Biochemist: Which surface of muconolactone delta-isomerase does this antibody Fv cover?

Target: MEFLVRVDGADVYDLPDDEATALIEKERERGRELMEDGIIQDFWRIPGKPVNIGIWSASDVDALEEALTSLPVWSYADIDVTPLASHPMTE

Starting Fv: VH: EVQLQQSGAELVRPGASVKLSCTASGFTITDYRMHWVKQRPEQGLEWIGRINLKRGSTRYAPKFQDKATITADTSSNTAYLQLSSLTSEDTAVYYCTRTYDDSYFYLDYWGQGTTLTVSS VL: DIQMTQTTSSLSASLGDRVTISCRASQDIYEELNWYQQKPDGTVKLLIYYADILQSGVPSRFSGSGSGTDYSLTISNLEQEDIATYFCQQVDGLRFTFGGGTKLEIK

Computed backbone of the complex, before any changes:
């Protein structure tokens, strides 16, 4: 199943300096792992904002939630998920 | 219309402190992050720091950590920059500016600048 | 911290010219770079954000480009009002680092 995932990390940048720096580094590392595992299929930054939009692939909503909660920024980020289905024009 | 009106020029002695002001109109400073930037004569711009009133947080460049204090007063819609233990290196123009409400990545409106002269 | 270098501190050009101002970062900054214009009277305006996106109200003769460590601002068809100092700025959400500026003069 594919999901449109929007991760807004703005609140991370208001944390104490050492905490914010460490969290951003861990987030980048975890993001790379999710891309290597094929969970994050495509990934984009909204220009001028600490907001990422991606296409995530997971077997079901429980698997997606496990992947999302594994993000270091989970407790701080505002995350929106939109499930995607096949479009009749591409079947 | 968005405007940032800064206080007038200051002439102060070494060792003193000064507090510069920046009053916003056309927006509410609690919805934005307010920044201060230094420019010495014939030199570039240096970011001093910012305040986020919504989160109650401040952040400073390392060079200014022990020099600058950024505060604000929501009732007057005014941000402040206090500089302590002034030296000739503090002689500069100081700008206030803001980032867009949900973005940290660009400074979209700037005040006119305040000239500070530190002279013995 | 990231260093931003504008090796050209002053540049002279004629009206109607195409001018390119360069900015180099000490490491990859992933297009998180802005351009600002400071007029002789001290007025500062944002021109370009995220390397190549034009701020609202900025003339289309301004454009930005670059990736990795190398970025540039281009002014096509130079006009008298473009007399200013141009600053690049790296942002990463935690720090805001400016280049040294490039002063543009009309000869």

Structural biologist: It covers an acidic stretch around target D11, D14 and D17, plus target R45 and the loop from P47 to P50. All structures and outcomes here are computed, with nothing measured. Binder residues are called heavy or light, and numbering runs sequentially along each chain, without an antibody scheme.

Biochemist: Light D92 and G93 graze target Y13. Do light D92Y and G93D weaken or strengthen the grip?

Structural biologist: They weaken the predicted grip, leaving no reliable pose. Replacing glycine may strain the loop, but those slight contacts don't explain the loss.

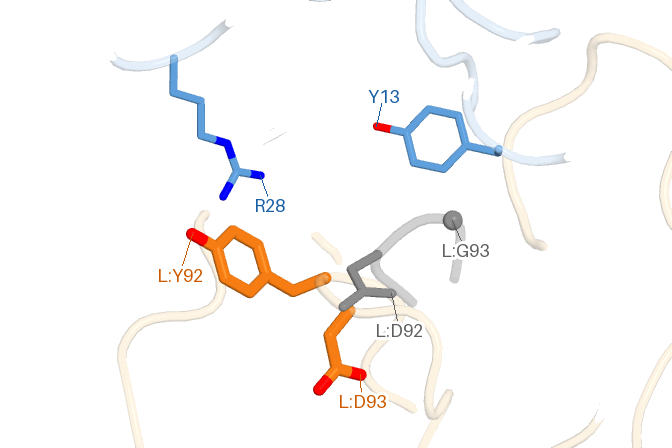
Light D92Y and G93D overlaid on the earlier pose near target Y13 and R28, with old side chains gray, new ones orange and target residues blue. Throughout, dashed lines are the polar contacts of just the one model drawn; the text counts only contacts that most of the models share.

Biochemist: Heavy R59 bonds to target D17 and the Y13 and L15 backbone, heavy S103 skims the target loop, and light Y50 rests on target P47. How do heavy R59Y and S103N with light Y50N affect the favourability of binding?

Structural biologist: It drops sharply in the prediction. The new contacts are uncertain, but losing arginine's salt bridge and hydrogen bonds could be costly.

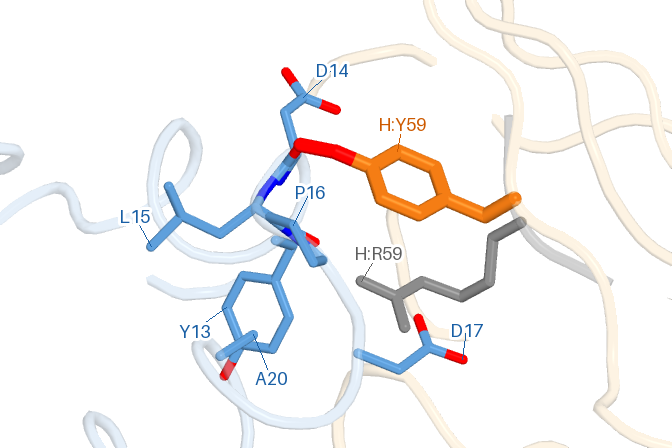
Heavy R59Y beside target Y13, L15 and D17.

Biochemist: Should I prioritize heavy Y104G with light E32K and I53S? The originals respectively brush target G48, pair with R45 and lie against P47.

Structural biologist: No, predicted binding falls steeply, without a dependable pose. One plausible cause is the new lysine repelling target R45.

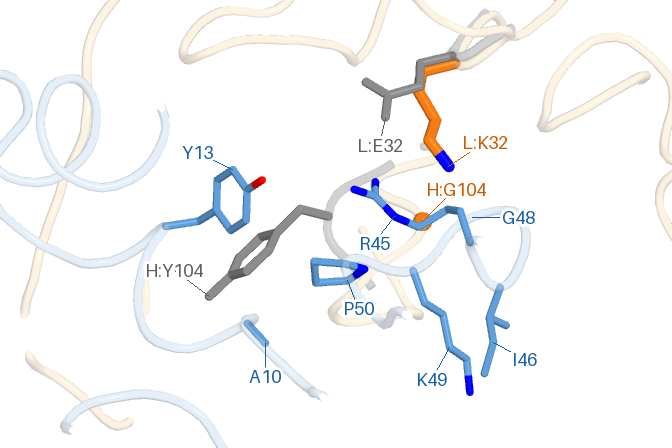
Heavy Y104G and light E32K overlaid on the earlier pose near target R45 and G48.

Biochemist: Heavy S103 skims the target loop and heavy F105 meets target P50. What do heavy S103L and F105V do to the grip?

Structural biologist: They are predicted to weaken it. Placement is unclear, though valine may be too short to replace the ring against proline.

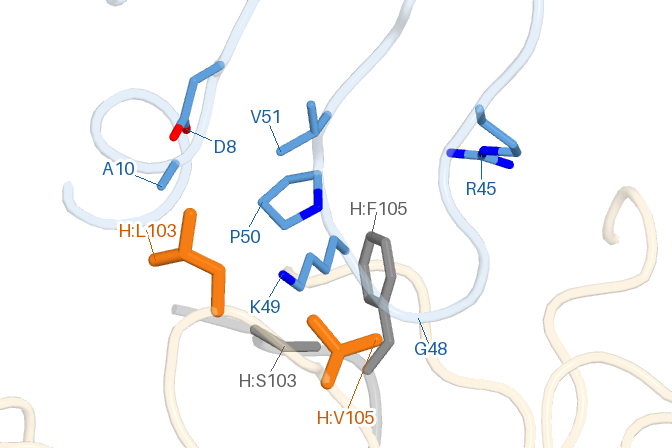
Heavy S103L and F105V near target G48, K49 and P50.

Biochemist: How does favourability respond to heavy R59G and S103D, replacing target D17's partner and that same serine?

Structural biologist: It goes down in the model, and no pose is convincing. Glycine cannot supply arginine's side-chain bonds, which probably contributes.

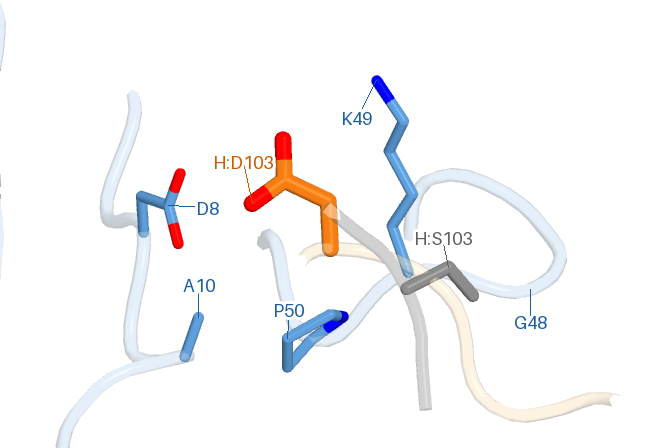
Heavy S103D near target G48, K49 and P50.

Biochemist: Light Y50 contacts target P47, and light R95 pairs with target D17. Is a candidate with light Y50R and R95T worth prioritizing?

Structural biologist: No, expected binding falls greatly. The geometry is unresolved, but it gives up a salt bridge and may put positive charge near target R45.

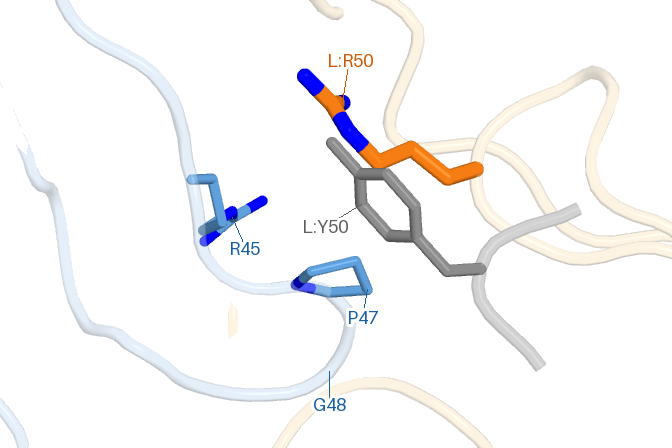
Light Y50R near target R45, P47 and G48.

Biochemist: Heavy R50 bonds to target D14 and the Y13 backbone, while heavy S103 and F105 face the target loop. Do heavy R50T, S103N and F105N tighten or loosen the grip?

Structural biologist: They loosen the modelled grip badly, with no trustworthy pose. Removing both a charge pair and aromatic packing is a likely reason.

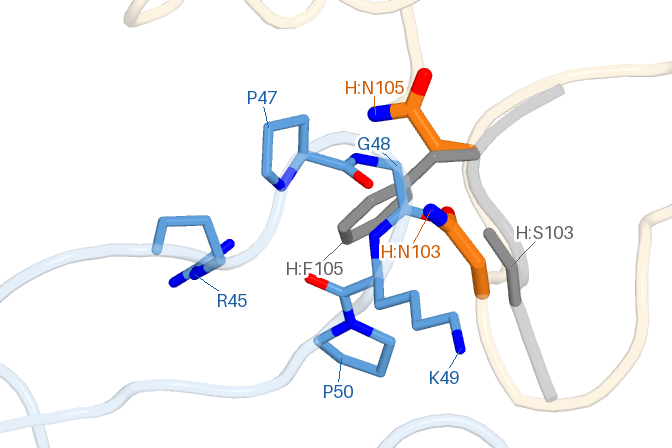
Heavy S103N and F105N overlaid on the earlier pose near target G48, K49 and P50.

Biochemist: Heavy R55 pairs with target D11 and touches D14, heavy Y104 brushes target G48, and light D92 grazes target Y13. How do heavy R55K and Y104M with light D92Y affect favourability?

Structural biologist: Predicted favourability goes up, making this the current lead. Heavy K55 keeps arginine's contacts, and heavy M104 still only brushes target G48. Light Y92 lies against target R28 and hydrogen-bonds to it. Elsewhere, heavy S57 gains target D14 and light L94 loses target I24. Tyrosine's longer reach may explain the gain, though no substitution is isolated.

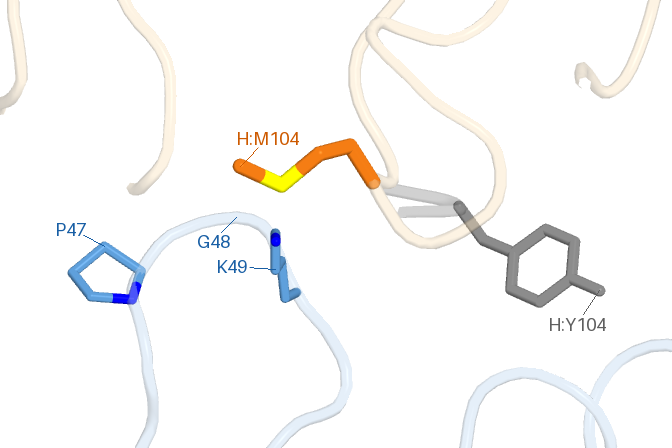
Heavy Y104M near target P47, G48 and K49, with the old binder overlaid on the new pose.

Biochemist: Heavy N52 hydrogen-bonds to target D14, and light R95 pairs with target D17. Should I prioritize adding heavy N52S and light R95Y?

Structural biologist: Yes, predicted binding rises, and both join the current lead. Heavy S52 hardly reaches target D14, while light Y95 hydrogen-bonds to target D17 and rests against it. Both aspartates retain arginine partners, so added packing may outweigh the lost bonds.

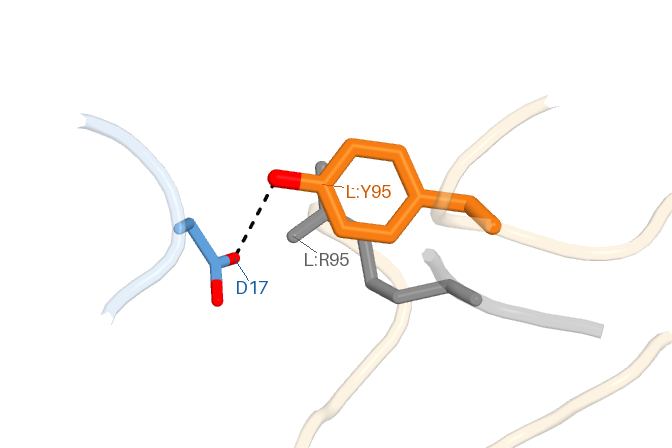
Light R95Y beside target D17.

Biochemist: Heavy R59 still holds target Y13, L15 and D17, and light Y50 now contacts target R45 and P47. How does the grip fare with heavy R59Y and light Y50F?

Structural biologist: It is predicted to be far weaker, with no settled pose. Losing arginine is again suspect, although the missing light-chain hydroxyl could matter too.

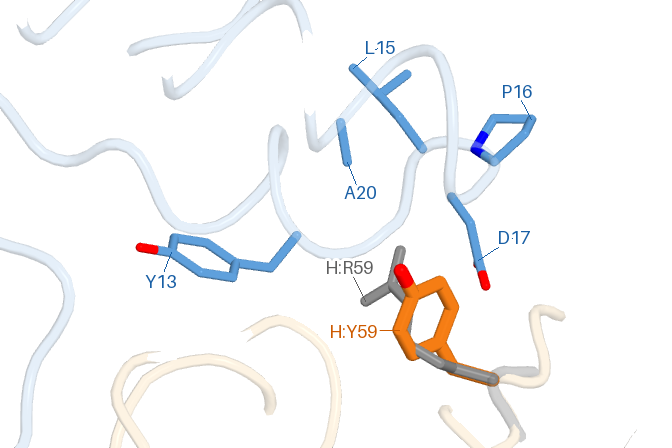
Heavy R59Y overlaid on the earlier pose near target Y13, L15 and D17.

Biochemist: Heavy F105 now nestles against target Y13, G48, K49 and P50, and light Y92 bonds to target R28. What happens to favourability with heavy F105S and light Y92F?

Structural biologist: Computed favourability drops sharply. Heavy S105 only grazes target G48, light F92 touches target R28 without the hydrogen bond, and light Y49 loses target P47. The missing ring and hydroxyl may both contribute.

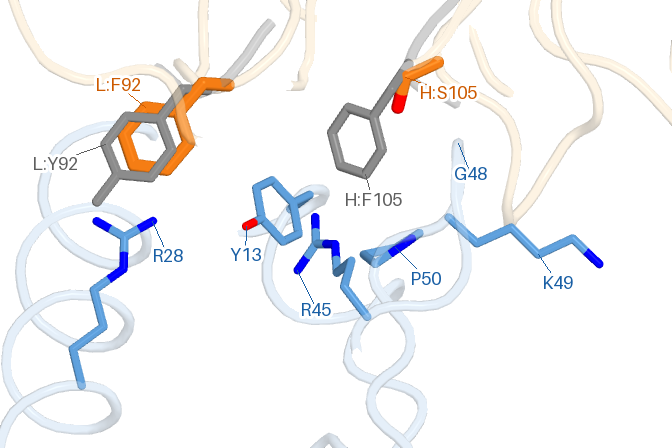
Heavy F105S and light Y92F with target Y13, R28, G48 and P50.

Biochemist: Heavy S103 now leans on target K49, and light I53 on target P47. Do heavy S103A and light I53V deserve priority?

Structural biologist: Yes, expected binding rises, and this becomes the current lead. Both contacts persist, heavy F105 gains a backbone-to-backbone hydrogen bond with target G48, and light Y30 meets target R28. Smaller side chains may let the loops settle closer.

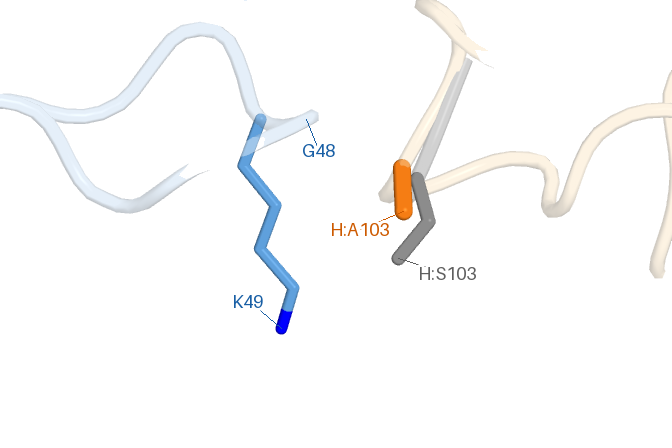
Heavy S103A beside target G48 and K49.

Biochemist: Heavy R59 and D102 form salt bridges with target D17 and K49 respectively. Do heavy R59T and D102N strengthen or weaken the grip?

Structural biologist: They greatly weaken it in the prediction. No reliable arrangement emerges, plausibly because both patches lose a charge partner.

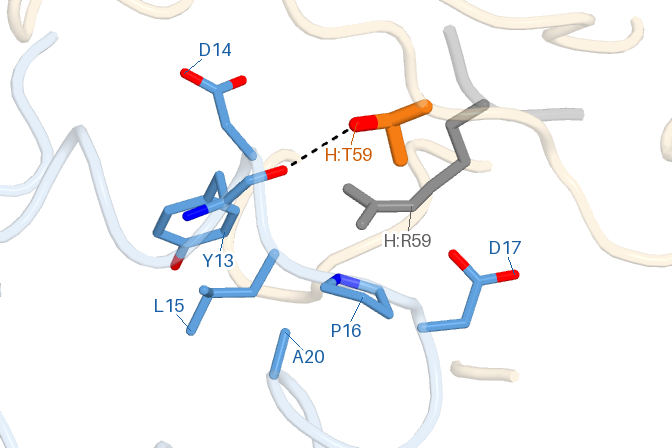
Heavy R59T near target Y13, L15 and D17.

Biochemist: Heavy M104 now contacts target A10, Y13 and P50 and bonds to the G48 backbone. Light Y92 and Y95 hold target R28 and D17. How does reverting with heavy M104Y and light Y92D and Y95R affect favourability?

Structural biologist: It falls steeply in the model. Heavy Y104 lies against target K49 instead, light D92 merely grazes target Y13, and light R95 regains its salt bridge. Heavy A103 shifts toward target A10 and P50, and heavy S57 loses its bond to target D14. Flexible methionine may fit where a rigid ring cannot, but the light-chain changes could matter as much.

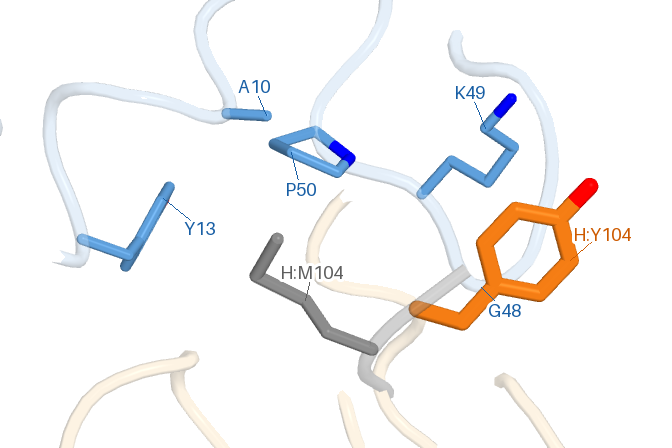
Heavy M104Y among target A10, Y13, G48, K49 and P50.

Biochemist: Heavy R33 pairs with target D14, and heavy Y106 covers target G48. Should I prioritize heavy R33L with Y106R?

Structural biologist: No, predicted binding is far poorer and the pose uncertain. Leucine cannot pair with aspartate, and arginine may be unwelcome near target K49.

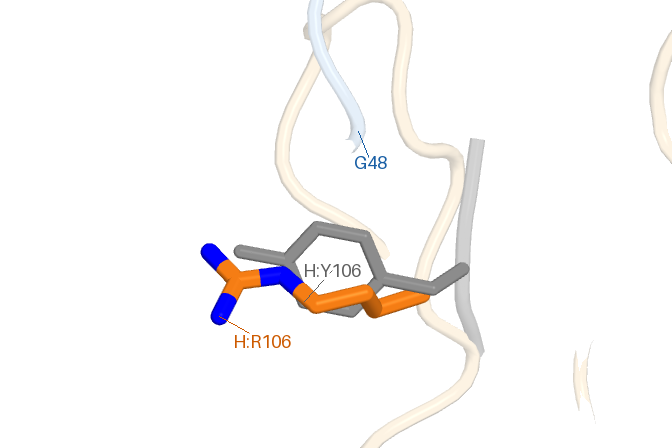
Heavy Y106R overlaid on the earlier pose beside target G48.

Biochemist: Heavy A103 touches target K49, and heavy M104 sits among target A10, Y13 and P50. What do heavy A103S and M104D do to the grip?

Structural biologist: The modelled grip weakens greatly. Heavy D104 forms a salt bridge with target K49, but heavy S103 scarcely makes contact, heavy F105 loses packing against target G48 and K49, and light Y30 leaves target R28. An added charge pair apparently cannot replace that packing.

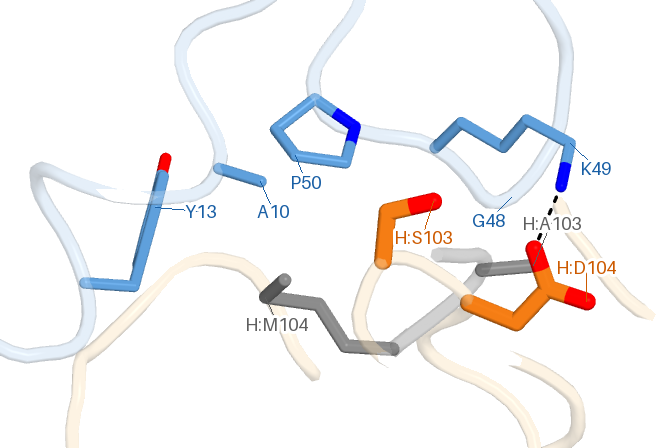
Heavy M104D and A103S near target A10, Y13, K49 and P50.

Biochemist: Light Y49, in the framework, and light Y50 both touch target P47, while light Y95 bonds to target D17. How do light Y49K, Y50W and Y95W affect favourability?

Structural biologist: It is computed to drop sharply, with no dependable contacts to inspect. The tryptophans may be too bulky, and lysine may suit proline less than a ring does.

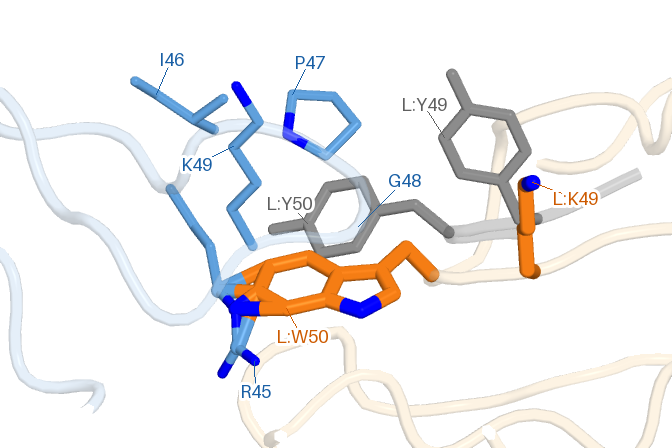
Light Y50W and Y49K near target R45, P47 and K49.

Biochemist: Heavy R50 holds target D14 and the Y13 backbone, and heavy D102 pairs with target K49. Would you prioritize heavy R50Y with D102T?

Structural biologist: No, expected binding falls a long way. The pose is doubtful, but removing both salt bridges is a reasonable explanation.

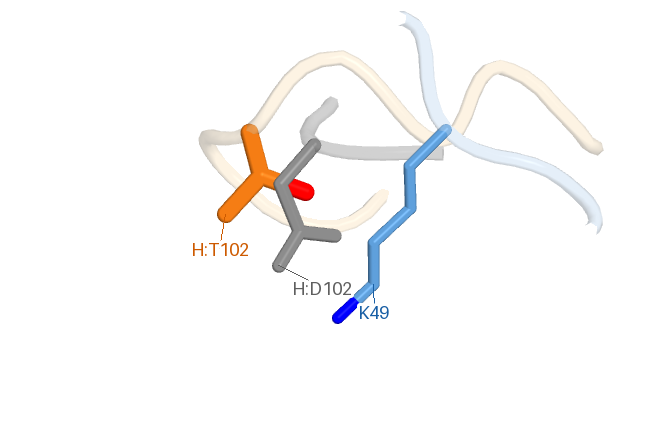
Heavy D102T beside target K49.

Biochemist: Which candidate is best overall?

Structural biologist: The one carrying heavy N52S, R55K, S103A and Y104M with light I53V, D92Y and R95Y. Its predicted binding is far better than the starting design's, and its interface is confidently modelled.

Final Fv: VH: EVQLQQSGAELVRPGASVKLSCTASGFTITDYRMHWVKQRPEQGLEWIGRISLKKGSTRYAPKFQDKATITADTSSNTAYLQLSSLTSEDTAVYYCTRTYDDAMFYLDYWGQGTTLTVSS VL: DIQMTQTTSSLSASLGDRVTISCRASQDIYEELNWYQQKPDGTVKLLIYYADVLQSGVPSRFSGSGSGTDYSLTISNLEQEDIATYFCQQVYGLYFTFGGGTKLEIK

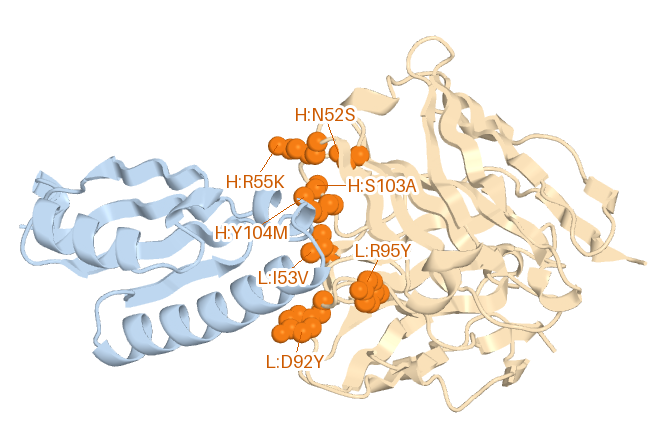
The final complex, with the target pale blue, the binder pale orange and side chains that differ from the start as orange spheres.

Biochemist: What does this target want from a binder?

Structural biologist: The predictions favor positive side chains over the acidic stretch: heavy R33 and R50 for target D14, heavy K55 for target D11, and heavy R59 for target D17 and the nearby backbone. Target R45 and K49 suit acidic partners, light E32 and heavy D102.

Around the target loop, they favor close nonpolar packing: small heavy A103, flexible heavy M104, aromatic heavy F105 and Y106, and light Y49, Y50 and V53. Light Y92 and Y95 each offer a ring and a hydrogen bond, to target R28 and D17 respectively.

They disfavor removing heavy R33, R50 or R59, shrinking heavy F105, putting charge at heavy 104, or adding positive charge near target R45 and P47. Because the substitutions come in groups, each preference for a single position remains an inference.